The target was a DUF2249 domain-containing protein from Propionibacteriales.

Target sequence: MATQLNLAKAPARHGGCGCGCGDASDATPELLASSLPKVVRHGAIIGGLTSMKPGQKVVLVVDHDPLPLLTQLNRVAPDALDLAYLERGPELFRLEFTRR

Starting nanobody (VHH), numbered sequentially along the chain like the target: DVQLVESGGGLVQAGGSLRVSCAASGRLSSRAIMGWFRQAPGKEREFVAAISRSDGSTYYADSVKGRFTISRDSAKNTVYLQMNSLKPEDTAVYYCAASRLNVLDKFKHEELINYWGQGTQVTVSS

Backbone model:
């Protein structure tokens, strides 16, 4: 059975800004690693992160510090992304990626 | 495209001081992290110190805290490691390293290093 891809999103801007501008209630959209099927998880995360336009952000939510993912990102797309840790465990890690 | 060149290694008596330098050439982002690893004979290479090129924040291995100071030259792509109160166990080849990942404490992981220098020998005699 096929698994649907799920992404957590920040609430849409109230008031109808057509450019996707943030507002006071906006949070960076979250990507829950566990929502991706294991067979495509690593590739889907890398593909999604590297496809963002400059200035776009997403928070990757994982249940451990993802050193293998970071290693691969640093090899295949050096300088493409800035990373900030928003939460460092022990149960959840939240990594905010910004496309440069 | 990026080359790292160490200098300043040598022989020093225990308790002494030595400063090593690393100059980066080529295009290295201002968000990159630079720092030092060392490898003693028969041992695995280990993290020593790192500095953020953008804001100057520093991160040290526990074994060198309080004795070693990493710094940068804001006008040049150069970092320095001032090594004080040297011990024979500090004897090693010191490697300059750079990572394009902009998270300072992740520099300790060798697999996240993009560029390595050739190394400079530091020998501390007893």

All structures, and every gain, loss or lack of change in binding, were computed rather than measured.

Once N102→S was introduced into CDR3 of the starting nanobody, the predicted interaction with the target weakened. N102 had formed a hydrogen bond to the backbone of target L83, in a strand, whereas serine only grazed target D82 and R100. The shorter side chain probably gave up that bond while offering little in return. The starting design remained the running best.

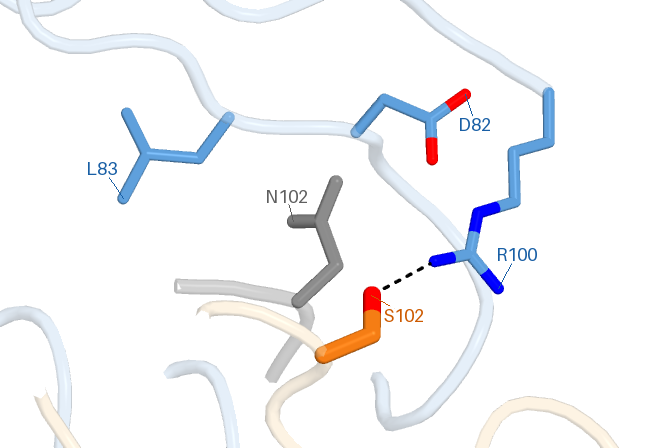
N102→S beside target D82, L83 and R100, with the old side chain in gray, the new one in orange and target residues in blue. Dashes in these pictures mark polar contacts in a single prediction; the text counts only contacts that most of the models share.

Of the running best and the S29→K/R100→L variant, the better predicted binder was the variant. In CDR1, S29 had hardly reached the target, but lysine formed a salt bridge with target loop residue D79. In CDR3, leucine lost the arginine's salt bridge and packing with D79 but still lay against target P78. Binder R31 gained a bridge to D79 and stopped packing on target D82. CDR1 thus appeared to take over the pairing with D79, although neither change could be credited alone. Both were carried forward.

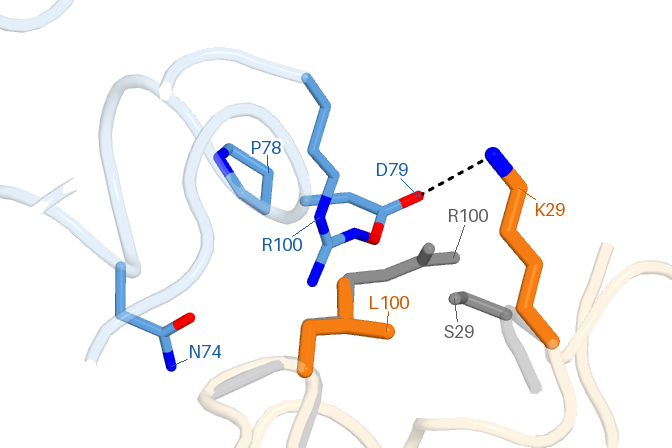
S29→K/R100→L with target N74, P78, D79 and R100.

For D105→W/K106→Y against the running best, the advantage in predicted binding went to the running best by a wide margin. These CDR3 residues had formed salt bridges, D105 with target R88 and K106 with target D65. Tryptophan instead packed against target Y85 and R88, while tyrosine hydrogen-bonded to D65 and Y85 and touched target L67 and L70. The added aromatic contact apparently did not make up for the lost charge pairs, or the rings were too bulky together.

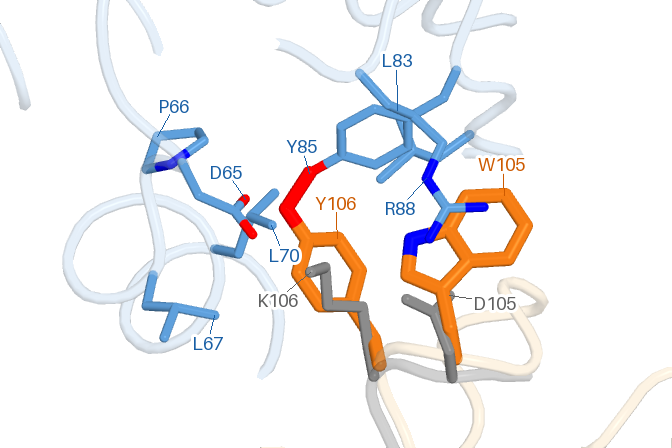
D105→W/K106→Y with target D65, L67, L70, Y85 and R88.

The R27→F/N114→S variant's predicted binding fell far short of the running best. Position 27, in CDR1, had no lasting target contact with either side chain. In CDR3, N114 had hydrogen-bonded to N74 of the target helix, which serine scarcely reached. Loss of this bond was the visible explanation, but an indirect effect of R27→F could not be excluded.

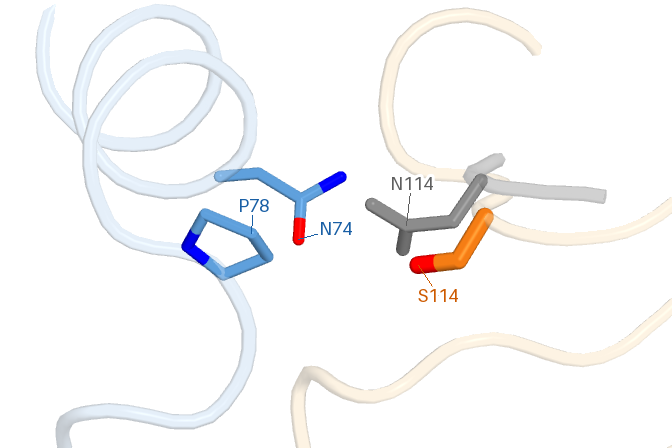
N114→S with target N74 and P78.

L101→H/K106→M was predicted to destabilize the complex greatly. L101, in CDR3, had packed against target L83, and the more polar histidine made only marginal contact there. Methionine lost the lysine's salt bridge to target D65 and its contact with target L67, resting instead on target Y85 and R88. Binder R31 also stopped packing on target R100. Poorer nonpolar contact at position 101 may have contributed, but the two changes were not separated.

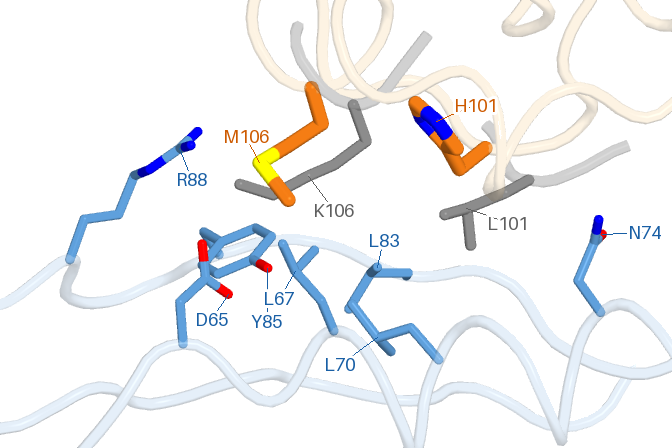
L101→H/K106→M with target D65, L67, L70, N74, L83, Y85 and R88.

Once L100→D was introduced, the modelled interaction weakened sharply. Leucine's packing on target P78 gave way to a negative charge close to target D79. Binder R31 also lost its salt bridge to D79 and its packing on target R100. Repulsion from the acidic loop residue, together with lost nonpolar contact, was the likely cause.

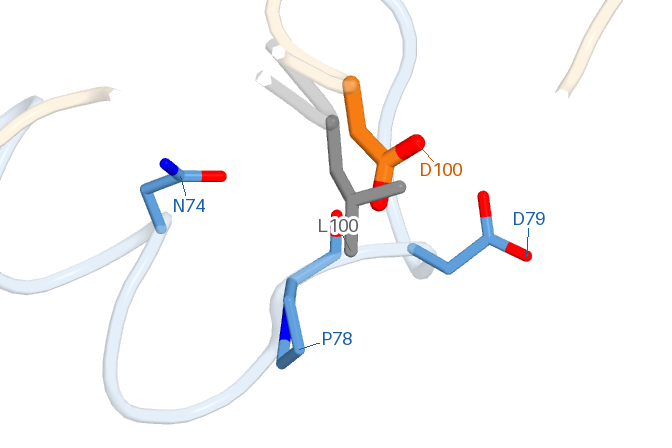
L100→D with target N74, P78 and D79.

Between the running best and the H109→Y variant, neither emerged as the better predicted binder. Both rings packed against L67 of the target helix, and the only other difference was new packing between binder K29 and target D79. This CDR3 position seemed to accept either ring, and histidine was retained.

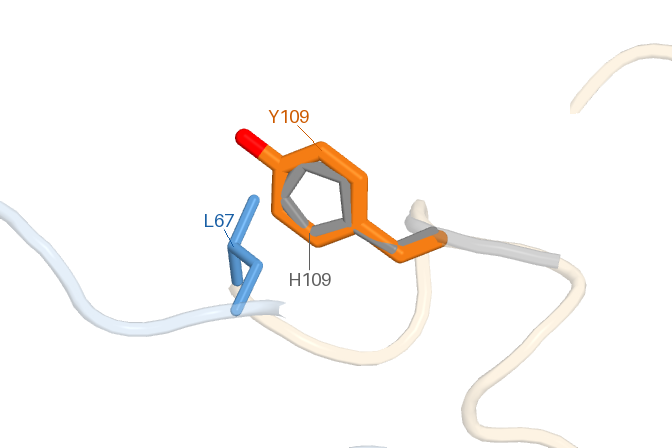
H109→Y with target L67.

When L101→W was compared with the running best, predicted binding favored the variant. Leucine had packed only on target L83. Tryptophan kept that contact, extended to L70, L73 and N74 of the target helix, and hydrogen-bonded to N74. Its large ring probably suited the mostly nonpolar space between helix and strand, with the ring NH supplying a polar anchor.

Neighboring contacts shifted as well. Binder L100 and E111 gained backbone hydrogen bonds to target R100 and N74, respectively. Binder L112 lost its backbone bond to N74 and its packing on target T71, and binder R31 lost its salt bridge to target D82. This design became the running best.

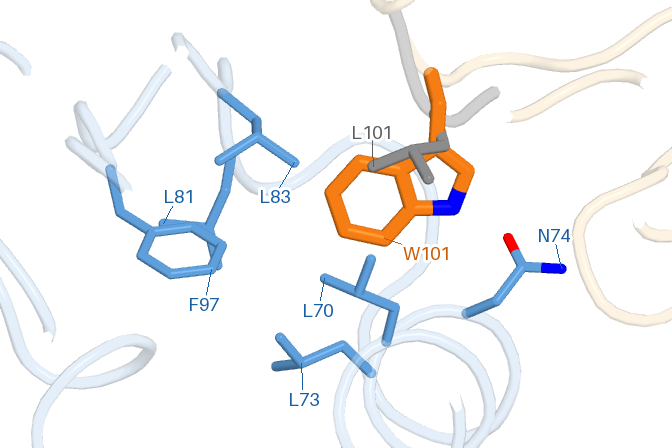
L101→W with target L70, L73, N74, L81, L83 and F97.

The K106→L/E111→N variant outperformed the running best in predicted binding. Leucine kept the packing on target Y85 and gave up the salt bridge to target D65, but it also removed a positive charge from beside target R88. Asparagine, also in CDR3, preserved the glutamate's packing on target T71 and backbone hydrogen bond to target N74. Binder I113 gained a backbone bond to N74, while binder L112 lost contact with target L67.

Relief of repulsion may have helped, but it was an incomplete explanation, since the earlier designs with uncharged tyrosine or methionine at 106 had fared badly alongside other changes. Both changes were carried forward, with their individual effects unresolved.

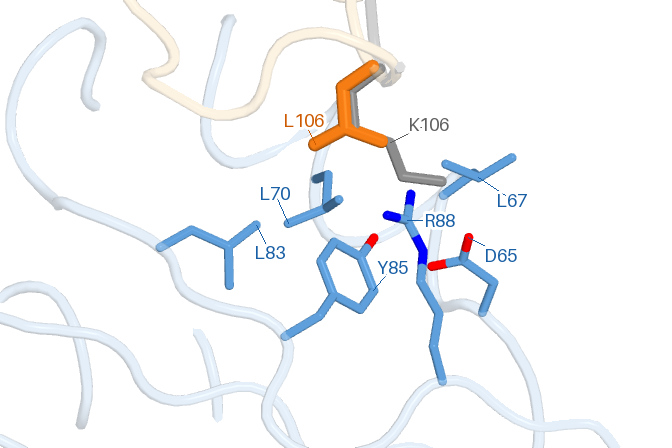
K106→L with target D65, L67, L70, L83, Y85 and R88.

L100→A/N114→L strongly destabilized the modelled complex. L100 had by then packed on target D79 and formed a backbone hydrogen bond to target R100, whereas alanine only brushed D79. Leucine at 114 exchanged the hydrogen bond to target N74 for packing on N74 and P78. Binder K29 lost its salt bridge to D79, and binder N111 lost its hold on the helix. New contacts from binder R31 to target D82 and from binder W101 to target L81 evidently did not compensate.

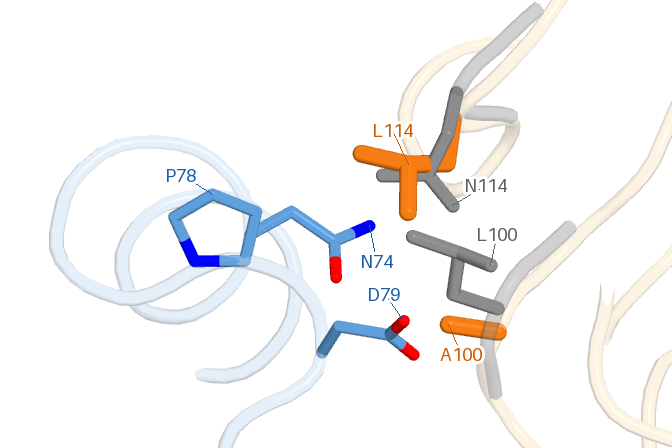
L100→A/N114→L with target N74, P78 and D79.

With N114→I introduced, the predicted interaction weakened. Isoleucine could not replace the asparagine's hydrogen bond to target N74 and lay only loosely against N74 and P78. Binder N111 and I113 lost their backbone bonds to N74, and N111 left target T71, although binder L112 gained a bond to N74 and binder W101 added contacts with target L70 and L81. This single change suggested that the amide at 114 helped position the adjoining stretch of CDR3.

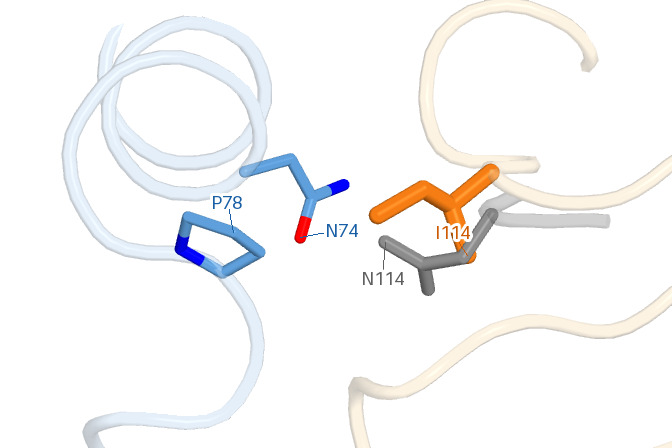
N114→I with target N74 and P78.

Of the running best and the N102→Y/N111→Y variant, neither was predicted to bind clearly better. Tyrosine at 102 traded packing on target D82 and the hydrogen bond to the L83 backbone for packing on target R100. Binder R31 moved away from R100 and lost its bridge to target D79, while binder K29 came close to R100's like charge. Tyrosine at 111 kept the backbone bond to target N74 but not the packing on T71. The bond to L83 therefore seemed replaceable, perhaps because tyrosine, unlike serine, supplied another substantial contact. Neither change was kept.

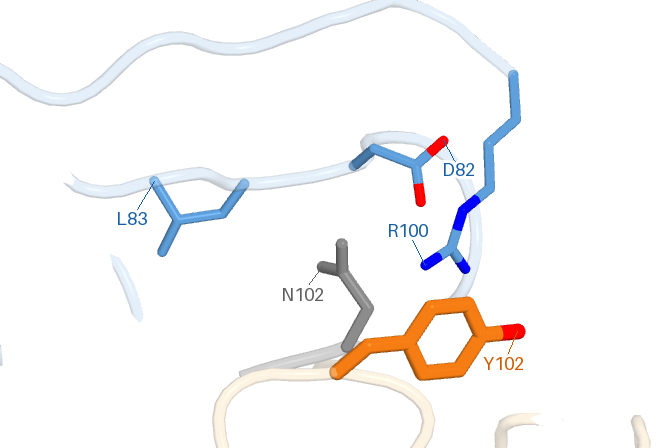
N102→Y with target D82, L83 and R100.

For L100→I/D105→E against the running best, predicted binding heavily favored the running best. Glutamate maintained the salt bridge to target R88. Isoleucine packed on target P78, giving up leucine's contact with target D79 and backbone bond to target R100. Backbone bonding to target N74 also passed from binder N111 and I113 to L112. Isoleucine's branching next to the backbone may have repositioned CDR3, although this design alone could not assign the loss.

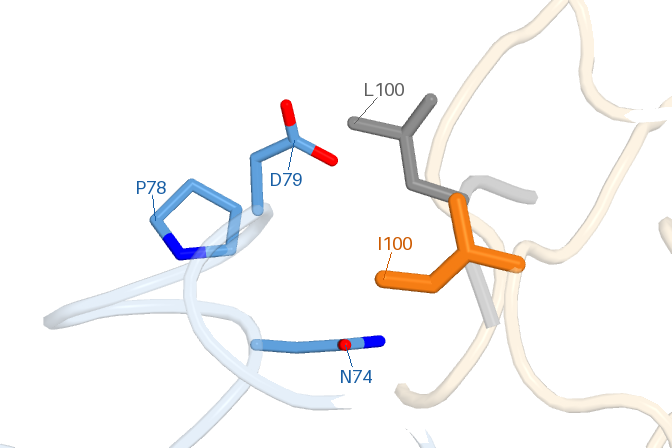
L100→I with target N74, P78 and D79.

The I113→L variant underperformed the running best in predicted binding. The backbone hydrogen bond from this CDR3 position to target N74 disappeared, leaving only glancing contact. Binder N111 also lost its contacts with target T71 and N74, while binder L112 gained a backbone bond to N74. Because the original bond did not involve the side chain, isoleucine probably acted by shaping the loop.

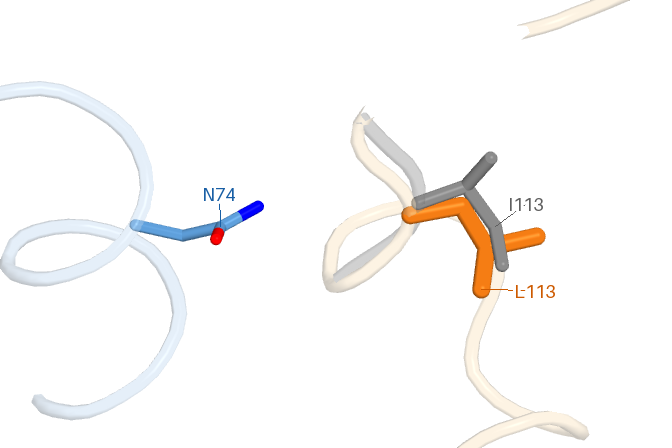
I113→L with target N74.

W101→F was predicted to destabilize the complex. Phenylalanine still packed against target L70 and N74, but it no longer reached L73 or L83 and had no NH to bond with N74. Binder N111 left target T71, and L112 again replaced N111 and I113 in backbone bonding to N74. An aromatic ring alone thus appeared insufficient without tryptophan's reach and hydrogen bond donor.

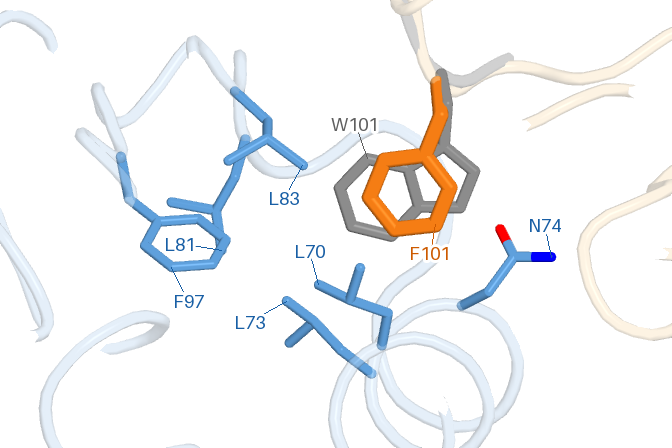
W101→F with target L70, L73, N74, L81, L83 and F97.

After D105→E was introduced on its own, the computed interaction remained essentially unaltered. Aspartate's salt bridge to target R88 was reduced to a marginal contact with the longer glutamate, so that bridge appeared dispensable in this setting. The result also pointed to L100→I as the main source of the earlier loss with L100→I/D105→E. Aspartate was retained.

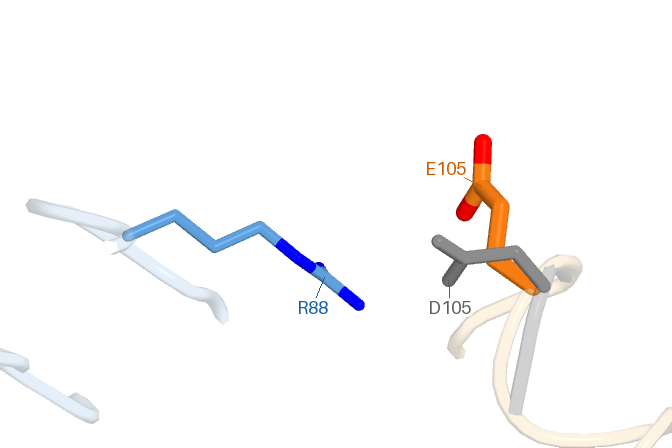
D105→E with target R88.

Of the running best and the L100→I/I113→F variant, the running best was by far the better predicted binder. L100 had contacted target D79 and R100, and I113 had bonded to target N74, but the variant could not be placed reliably on the target. No new contacts were therefore available to explain the result, which was consistent with earlier losses at both positions.

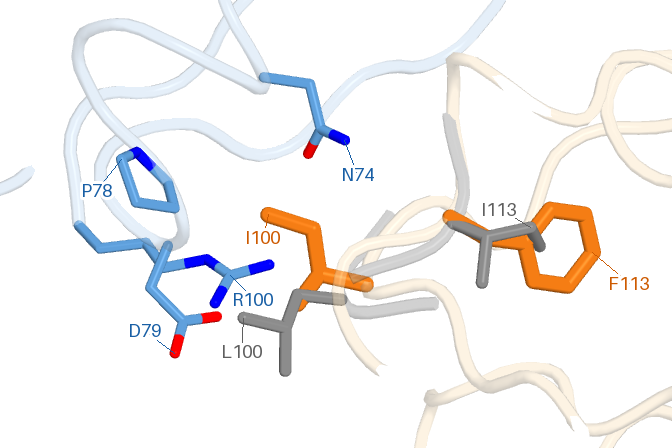
L100→I/I113→F with target N74, P78, D79 and R100.

In the comparison of R31→D with the running best, the predicted advantage lay with the running best. Binder R31 had formed a salt bridge with target D79 and packed on target R100 despite their like charges. Aspartate formed a bridge to R100 instead, but gave up D79 and sat near the negative charge of target D82. Binder L100 lost its backbone bond to R100, and binder K29 moved near that arginine. This mixed-charge patch seemed to suit a basic residue better, with its acidic side chains outweighing the arginine.

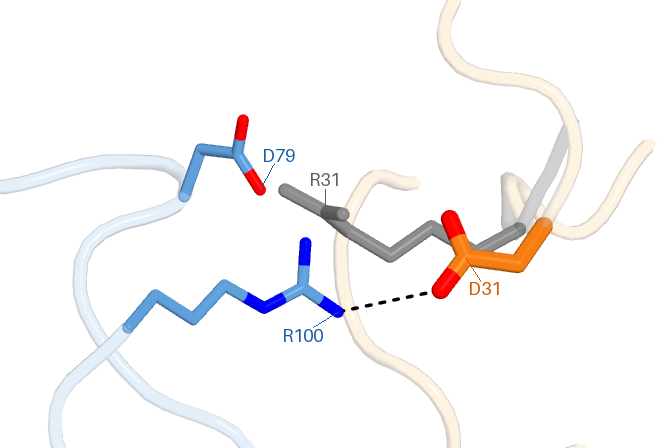
R31→D with target D79 and R100.

The W101→L/N111→E variant's predicted binding fell below that of the running best. Leucine packed only on target N74, losing tryptophan's hydrogen bond and its contacts with target L70, L73 and L83. Glutamate stayed on target T71, but backbone bonding to N74 shifted from binder positions 111 and 113 to L112, and binder L100 gained packing on target P78. The loss agreed with the earlier benefit of tryptophan, although the share due to N111→E was unknown.

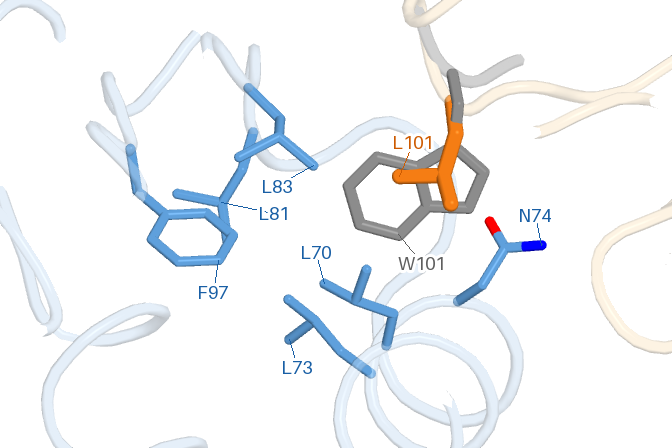
W101→L with target L70, L73, N74, L81, L83 and F97.

The best design overall carried S29→K/R100→L/L101→W/K106→L/E111→N. It was predicted to bind far better than the starting nanobody, with a confidently modelled interface.

Final sequence: DVQLVESGGGLVQAGGSLRVSCAASGRLKSRAIMGWFRQAPGKEREFVAAISRSDGSTYYADSVKGRFTISRDSAKNTVYLQMNSLKPEDTAVYYCAASLWNVLDLFKHENLINYWGQGTQVTVSS

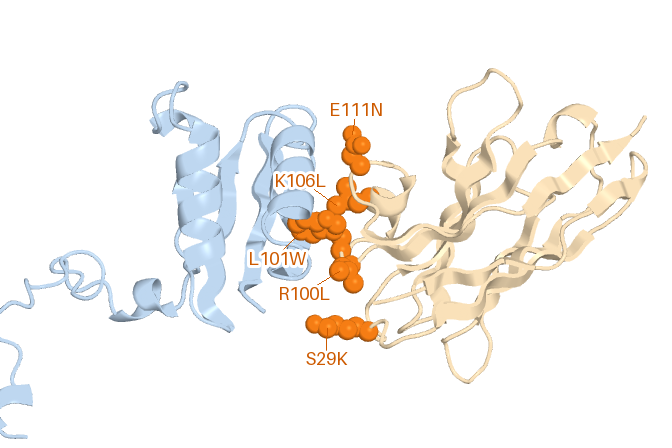
The final complex, with the target in pale blue, the binder in pale orange and side chains that differ from the start as orange spheres.

Taken together, the predictions favored a CDR3 that spanned the target's helix and neighboring strand. Tryptophan at binder position 101 was the best-supported choice, packing on target L70, L73 and L83 and hydrogen-bonding to N74. Target N74 was the polar center of the site, also engaged by binder N114 and the backbones of N111 and I113, which favored an amide at 114 and isoleucine at 113. Binder V103 and L106 covered target Y85, L112 lay on target L70 and T71, and binder N102 bonded to the backbone of target L83. At the target's D79 loop, the preferred arrangement was leucine at binder position 100 with basic residues at 29 and 31. There was more latitude at 109, which accepted histidine or tyrosine, and at 105, which accepted either acid.

The predictions disfavored acidic residues at binder positions 31 and 100, smaller side chains at 101, serine at 102, leucine at 113 and isoleucine at 114. Alanine or isoleucine at 100, and paired aromatics at 105 and 106, also fared poorly, though only in combined changes. Even conservative swaps were best avoided where they disturbed the hydrogen bonds around target N74.